Engineer: A lysine near the end of a helix offers a binder a positive charge, a long greasy stem and an exposed backbone. It sits on our target, an archaeal S-adenosylmethionine decarboxylase, and the binder is a nanobody.

Target: MYFQTVILYCQVNEIPTPQEAESLLLQISERLSLIAIAPPEVFIYPHPERAYLIILPIGQSHLSFETWPETRTIRILIDSCKEIDVSILKEEIVKYFSTQTLKIEEMVTRWP

Starting nanobody: QVQLVESGGGLAKPGGSLRLSCVATGTTRRIGLMGWYRQAPGKDRELVAEIALSGRAKYADSVKGRFTISRDDAKNAVYLQMSDLKSEDTAVYYCNIQLLEDGPYEVESTSYWGQGTRVTVSS

The two are predicted to dock like this:
Amino acid sequence: MYFQTVILYCQVNEIPTPQEAESLLLQISERLSLIAIAPPEVFIYPHPERAYLIILPIGQSHLSFETWPETRTIRILIDSCKEIDVSILKEEIVKYFSTQTLKIEEMVTRWP
Amino acid sequence: QVQLVESGGGLAKPGGSLRLSCVATGTTRRIGLMGWYRQAPGKDRELVAEIALSGRAKYADSVKGRFTISRDDAKNAVYLQMSDLKSEDTAVYYCNIQLLEDGPYEVESTSYWGQGTRVTVSS
Repeated sequence: MYFQTVILYCQVNEIPTPQEAESLLLQISERLSLIAIAPPEVFIYPHPERAYLIILPIGQSHLSFETWPETRTIRILIDSCKEIDVSILKEEIVKYFSTQTLKIEEMVTRWP
Repeated sequence: QVQLVESGGGLAKPGGSLRLSCVATGTTRRIGLMGWYRQAPGKDRELVAEIALSGRAKYADSVKGRFTISRDDAKNAVYLQMSDLKSEDTAVYYCNIQLLEDGPYEVESTSYWGQGTRVTVSS
């Protein structure tokens, strides 16, 4: 059984609104050929100011989009049972944001 | 060596138009964000417009509907079409670009500034 986790961190000049982030997350899921099975859901954190989390359920997996306004950081996490093209994810973020720094971590596990 | 060549500034009358150009030379690195800033005498430098690699643009409130930013990635160029110019648009305009150092799992950017081009709007 194949499992892949991809985590992208990006420091940007301006944190997107939740609406902008929802649209971007749906666009990323389409580019990665990941099928949304429910609408994205937005959760506003009480601290730090205007931080939020978006969760997008996909077929047997999920995506999340999380913000850290105090450091102008966004974090995207993708869990998948199918191979994720990391280069597509990176390109979508670089094209959308004024990226200052970006880092991707991934872990691939075959189980058992 | 990276060089930003700005052009298109000068003298205009109120209601007139100017087109600013900025071309980056001396690099093979991909350009991320491109933008225009301005600084009037005695004031801080302020963002006028910026355009992401996707073509997504943002504008200062003071120029919305009058200025248009665009980019041509084949030429490493960014443009600012300025219309309906007003005396408060008088400033030195600076081009700014982010050059990307791209790897498969990381990106770093470095900001470069032009030397500025003067725009004067006077009746």

Numbering is sequential along each chain, with no antibody scheme. How do the two meet?

Analyst: The structures and binding changes here are all computed, not measured. That lysine is the target's K95, and the binder's CDR2 lies against it. CDR1 reaches the target's E91 and S98, while CDR3 pairs with the strand from Q100 to E106 and also touches the helix at K90.

Engineer: The first trial is A52L, in CDR2. What happens?

Analyst: Computed binding goes up. The binder's A52 only grazes the target's K95 and Y96, whereas leucine reaches S98. The binder's R56 loses its hydrogen bond to the backbone of target Y96, but filling the spare room probably outweighs that. L52 enters the baseline.

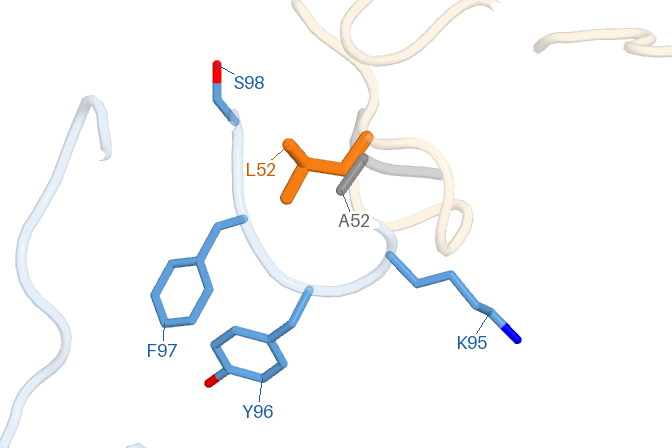
A52L beside target K95, Y96, F97 and S98, with the old side chain gray, the new one orange and target residues blue. Dashes in these pictures mark polar contacts in a single prediction; the text goes by what most predictions agree on, which may be fewer bonds.

Engineer: What about L53Y in CDR2, with G103Y and Y105L in CDR3?

Analyst: The variant underperforms badly in silico, with no reliable pose. In the baseline, the binder's L53 rests on target K95, and the G103 backbone hydrogen-bonds to target K90. The binder's Y105 covers target V86, I104 and E106 and hydrogen-bonds to E106, which a leucine side chain cannot do. The new tyrosines might also crowd the helix, so the cause stays open.

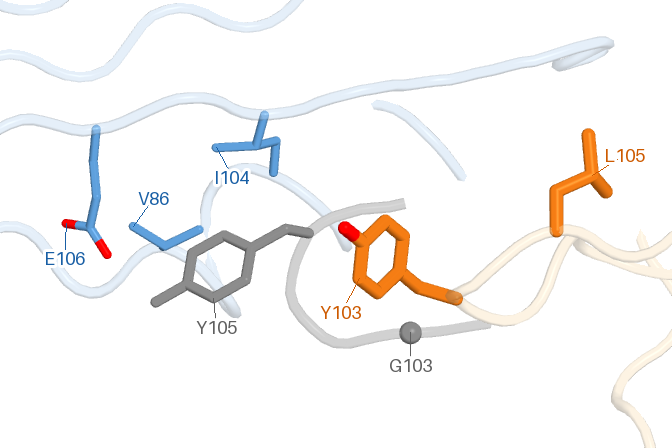
Y105L and G103Y laid onto the baseline pose, with target V86, I104 and E106.

Engineer: And P104A alone, in CDR3?

Analyst: It is predicted to bind far more weakly, and its placement is uncertain. The binder's P104 merely brushes the target's V86, K90 and I104, so contacts don't explain this. Proline restricts the backbone, and it may hold the loop in shape for its neighbours.

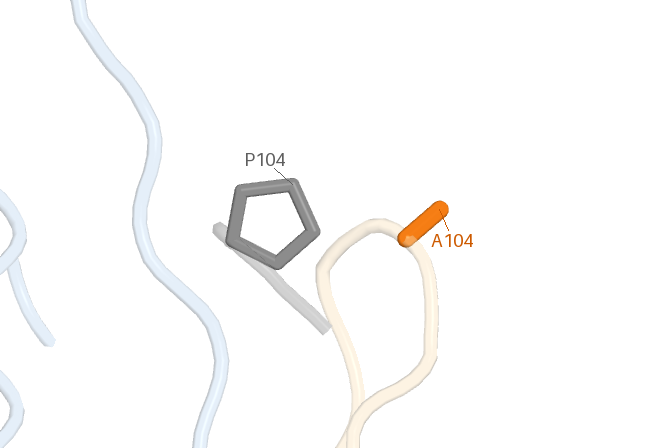
P104A laid onto the baseline pose, with no target residue close enough to draw.

Engineer: How do R30Y, R56Y and E108S fare, one in each CDR?

Analyst: Computed binding falls steeply, and no trustworthy pose emerges. The binder's R30 forms a salt bridge with target E91, which tyrosine cannot keep. Its R56 and E108 lie against and hydrogen-bond to target Y96 and T101, respectively. Disturbing any of these could be responsible.

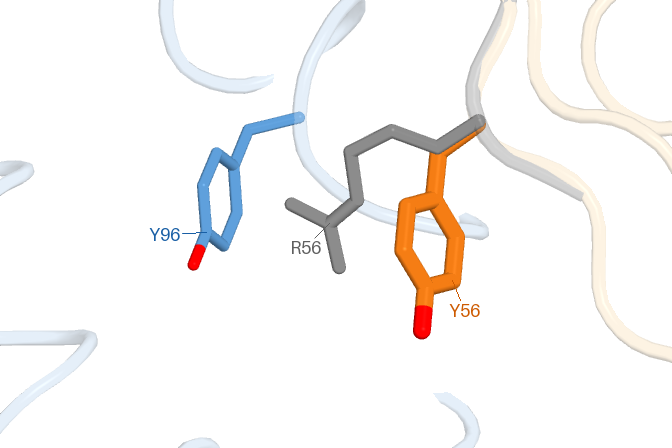
R56Y laid onto the baseline pose beside target Y96.

Engineer: Suppose we take L33R in CDR1 with Y105F.

Analyst: That pair is predicted to bind much more weakly, without a dependable pose. Arginine brings length and charge where the binder's L33 touches target S98. Phenylalanine keeps the ring of Y105 but lacks the hydroxyl for bonding to target E106. The two effects can't be separated.

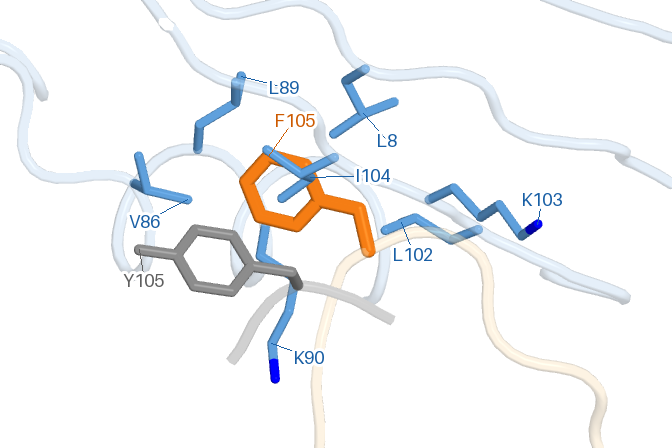
Y105F laid onto the baseline pose, among target residues including V86, K90, L102 and I104.

Engineer: What do S54D and R56I do in CDR2?

Analyst: They underperform by a wide margin in silico, leaving the pose unresolved. The binder's S54 hydrogen-bonds to the target's K95 backbone through both its own backbone and its hydroxyl. Aspartate cannot normally donate a side-chain hydrogen bond, and isoleucine cannot reproduce the one from R56 to target Y96. Either change may matter.

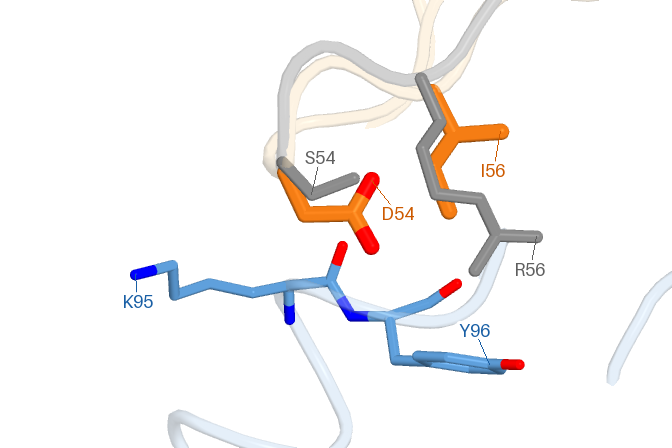
R56I and S54D laid onto the baseline pose, with target K95 and Y96.

Engineer: Next come L53I and S54N in CDR2, plus D102E in CDR3.

Analyst: This combination outperforms the baseline in silico. Where the binder's L53 leans on target K95, isoleucine also reaches V94 and S98, with a backbone hydrogen bond to S98. N54 keeps the backbone pairing with target K95 but not serine's extra bond, and E102 preserves the salt bridge to target K90. The binder's S109 loses its bond to the backbone of target T99. Broader packing is a plausible cause, though no substitution is isolated. All three join the baseline.

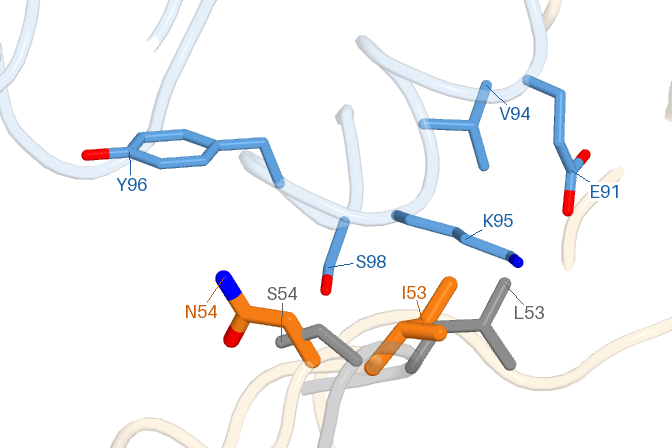
L53I and S54N with target E91, V94, K95, Y96 and S98.

Engineer: Does L52I make a difference?

Analyst: Computed binding holds about level. Isoleucine keeps leucine's contact with target S98 and adds Y96. The binder's R56 and S109 regain bonds to the target backbone and its E108 settles against target T101, but its I53 lets go of S98. These shifts seem to cancel, and L52 stays.

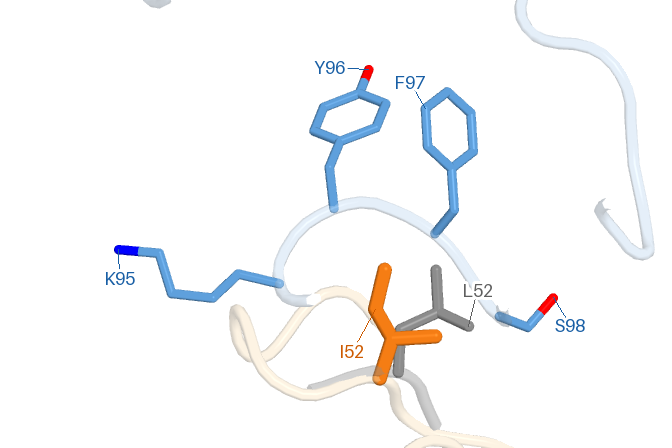
L52I with target K95, Y96, F97 and S98.

Engineer: What about P104W with S109T, both in CDR3?

Analyst: Computed binding goes down. Threonine keeps serine's contacts with target Q100, and tryptophan, for all its size, only skims target K90. The binder's E102 loses its salt bridge to K90 and ends up near the like-charged target E91, while its Y105 packs less against target E106. That suggests a displaced loop, though either substitution could contribute.

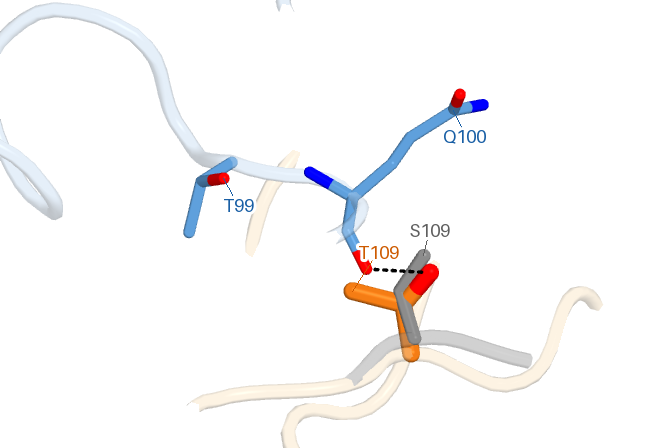
S109T beside target T99 and Q100.

Engineer: Now take L33K, N54L and V107A, spread over the three CDRs.

Analyst: The variant is predicted to bind far more weakly, and no pose can be trusted. The binder's V107 nestles against target K90, T99 and L102, so alanine could leave a hollow. Lysine adds charge where L33 lightly touches target N13 and S98, and leucine replaces the polar N54 at the target's K95 backbone. Each is a possible cause.

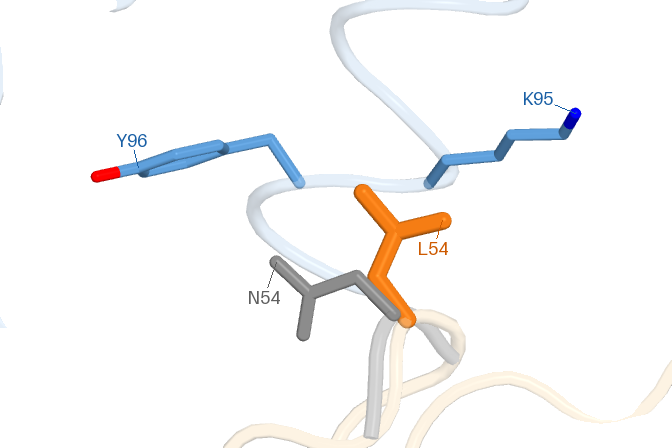
N54L laid onto the baseline pose, with target K95 and Y96.

Engineer: And N54F with S109H?

Analyst: Computed binding drops sharply. Phenylalanine lies against target K95, and histidine hydrogen-bonds to the backbone of target T99 and Q100. Yet both positions lose their backbone-to-backbone bonds, to K95 and Q100 respectively, and the binder's I53 parts from target S98. The bulky rings probably hold the main chains apart.

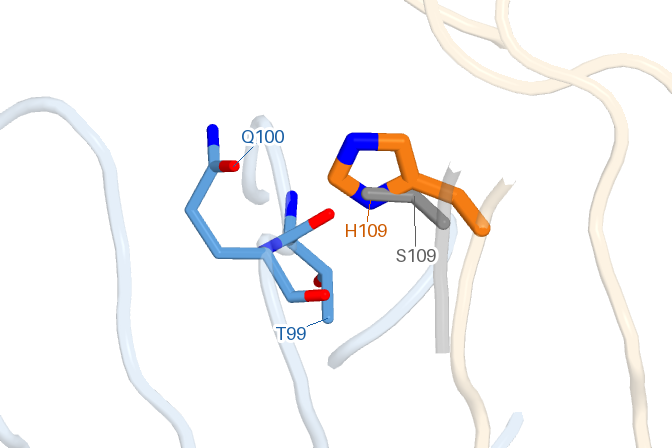
S109H beside target T99 and Q100.

Engineer: How does L33T with S109A compare?

Analyst: It is predicted to bind more tightly. The binder's L33 hardly reaches target N13 and S98, but threonine sits against S98 and hydrogen-bonds to it. Alanine gives up serine's side-chain bond to target Q100 while keeping the backbone pairing and packing. The binder's L52 gains target F97 and its E108 fits against target T101, although its I53 loses S98. A short polar partner may suit the target's serine, but the credit belongs to the pair, and both enter the baseline.

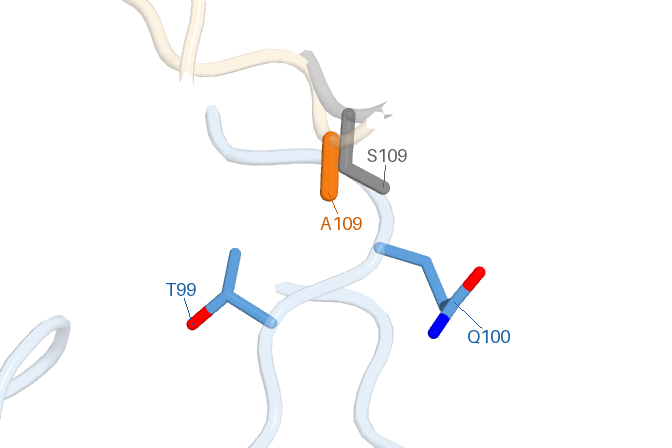
S109A beside target T99 and Q100.

Engineer: What follows from Q98N and A109S in CDR3?

Analyst: Predicted binding is essentially unchanged. The binder's Q98 just brushes target S98, T99 and Q100, and the shorter asparagine makes no lasting contact. Serine holds target Q100 as alanine does, so either small residue seems acceptable at 109. The baseline stays.

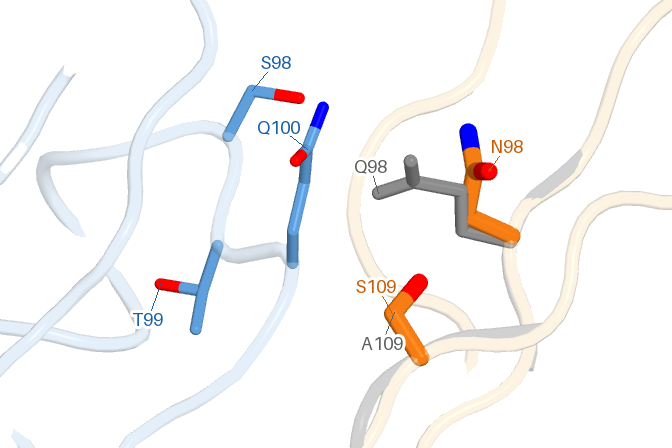
A109S and Q98N with target S98, T99 and Q100.

Engineer: Consider R30T, I53V and P104L, one per CDR.

Analyst: In silico, they underperform heavily. Threonine loses the salt bridge from the binder's R30 to target E91. Valine keeps target K95 but loses V94, and the binder's L52 comes away from target F97. Leucine touches target V86 and S87 more fully than proline does, apparently without offsetting those losses or the missing rigidity.

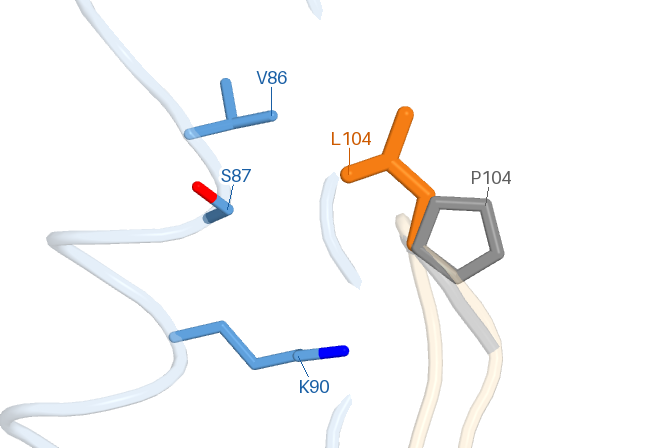
P104L with target V86, S87 and K90.

Engineer: What about N54D in CDR2, with Y105R and A109L in CDR3?

Analyst: Computed binding goes down a long way. Aspartate keeps asparagine's contacts with target K95. Arginine forms a salt bridge with target E106 but loses tyrosine's packing against V86 and E106, and leucine loses the backbone pairing with target Q100. The binder's T33, L52 and E108 also loosen their hold on target S98, F97 and T101. The new charge pair seems unable to repay a poorer overall fit.

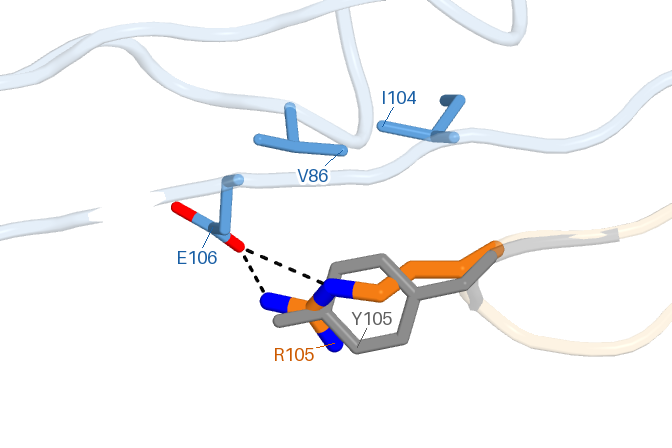
Y105R with target V86, I104 and E106.

Engineer: And T33N in CDR1 with Q98L in CDR3?

Analyst: The pair is predicted to bind more weakly. Asparagine touches and hydrogen-bonds to target S98 as threonine does, and leucine stays marginal, grazing target S98 and T99 but no longer Q100. The contacts don't explain the decline. The baseline keeps T33 and Q98.

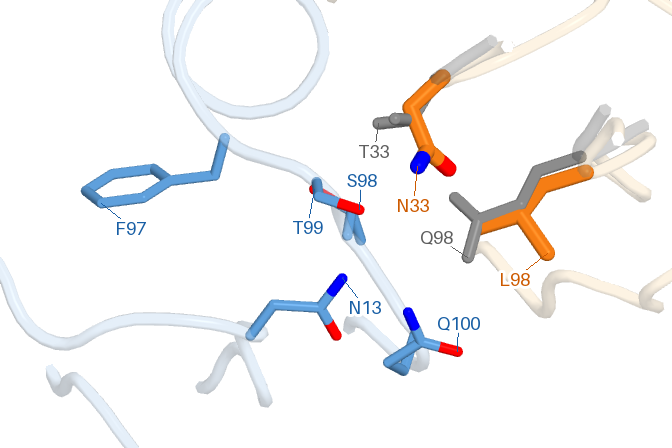
T33N and Q98L with target N13, F97, S98, T99 and Q100.

Engineer: Which design comes out best overall?

Analyst: The one carrying L33T, A52L, L53I, S54N, D102E and S109A. It is predicted to bind far more tightly than the starting nanobody, with a confidently modelled interface.

Final nanobody: QVQLVESGGGLAKPGGSLRLSCVATGTTRRIGTMGWYRQAPGKDRELVAEILINGRAKYADSVKGRFTISRDDAKNAVYLQMSDLKSEDTAVYYCNIQLLEEGPYEVEATSYWGQGTRVTVSS

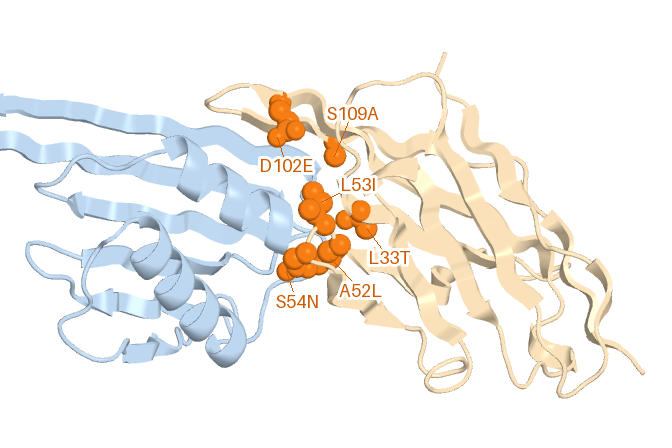
The whole final complex, with the target pale blue, the binder pale orange and side chains that differ from the start as orange spheres.

Engineer: So what does this target want from a binder?

Analyst: The predictions favor a CDR3 that pairs backbone to backbone with the target strand: binder Y105 with I104, V107 with L102, and a small alanine or serine at 109 with Q100. The tyrosine also covers target V86 and hydrogen-bonds to E106. Just before it, the binder keeps G103 and P104, with proline probably setting the loop's shape.

Around the target's V94 to S98, they favor leucine or isoleucine at binder position 52, isoleucine at 53, a small polar residue at 54 and threonine at 33. Complementary charges complete the modelled interface, with binder R30, K58 and an acidic residue at 102 meeting target E91, E14 and K90.

They argue against replacing the proline. With less certainty, because these substitutions come in groups, they also disfavor bulk at 54 or 109, long positive side chains at 33, and giving up R30, R56 or Y105.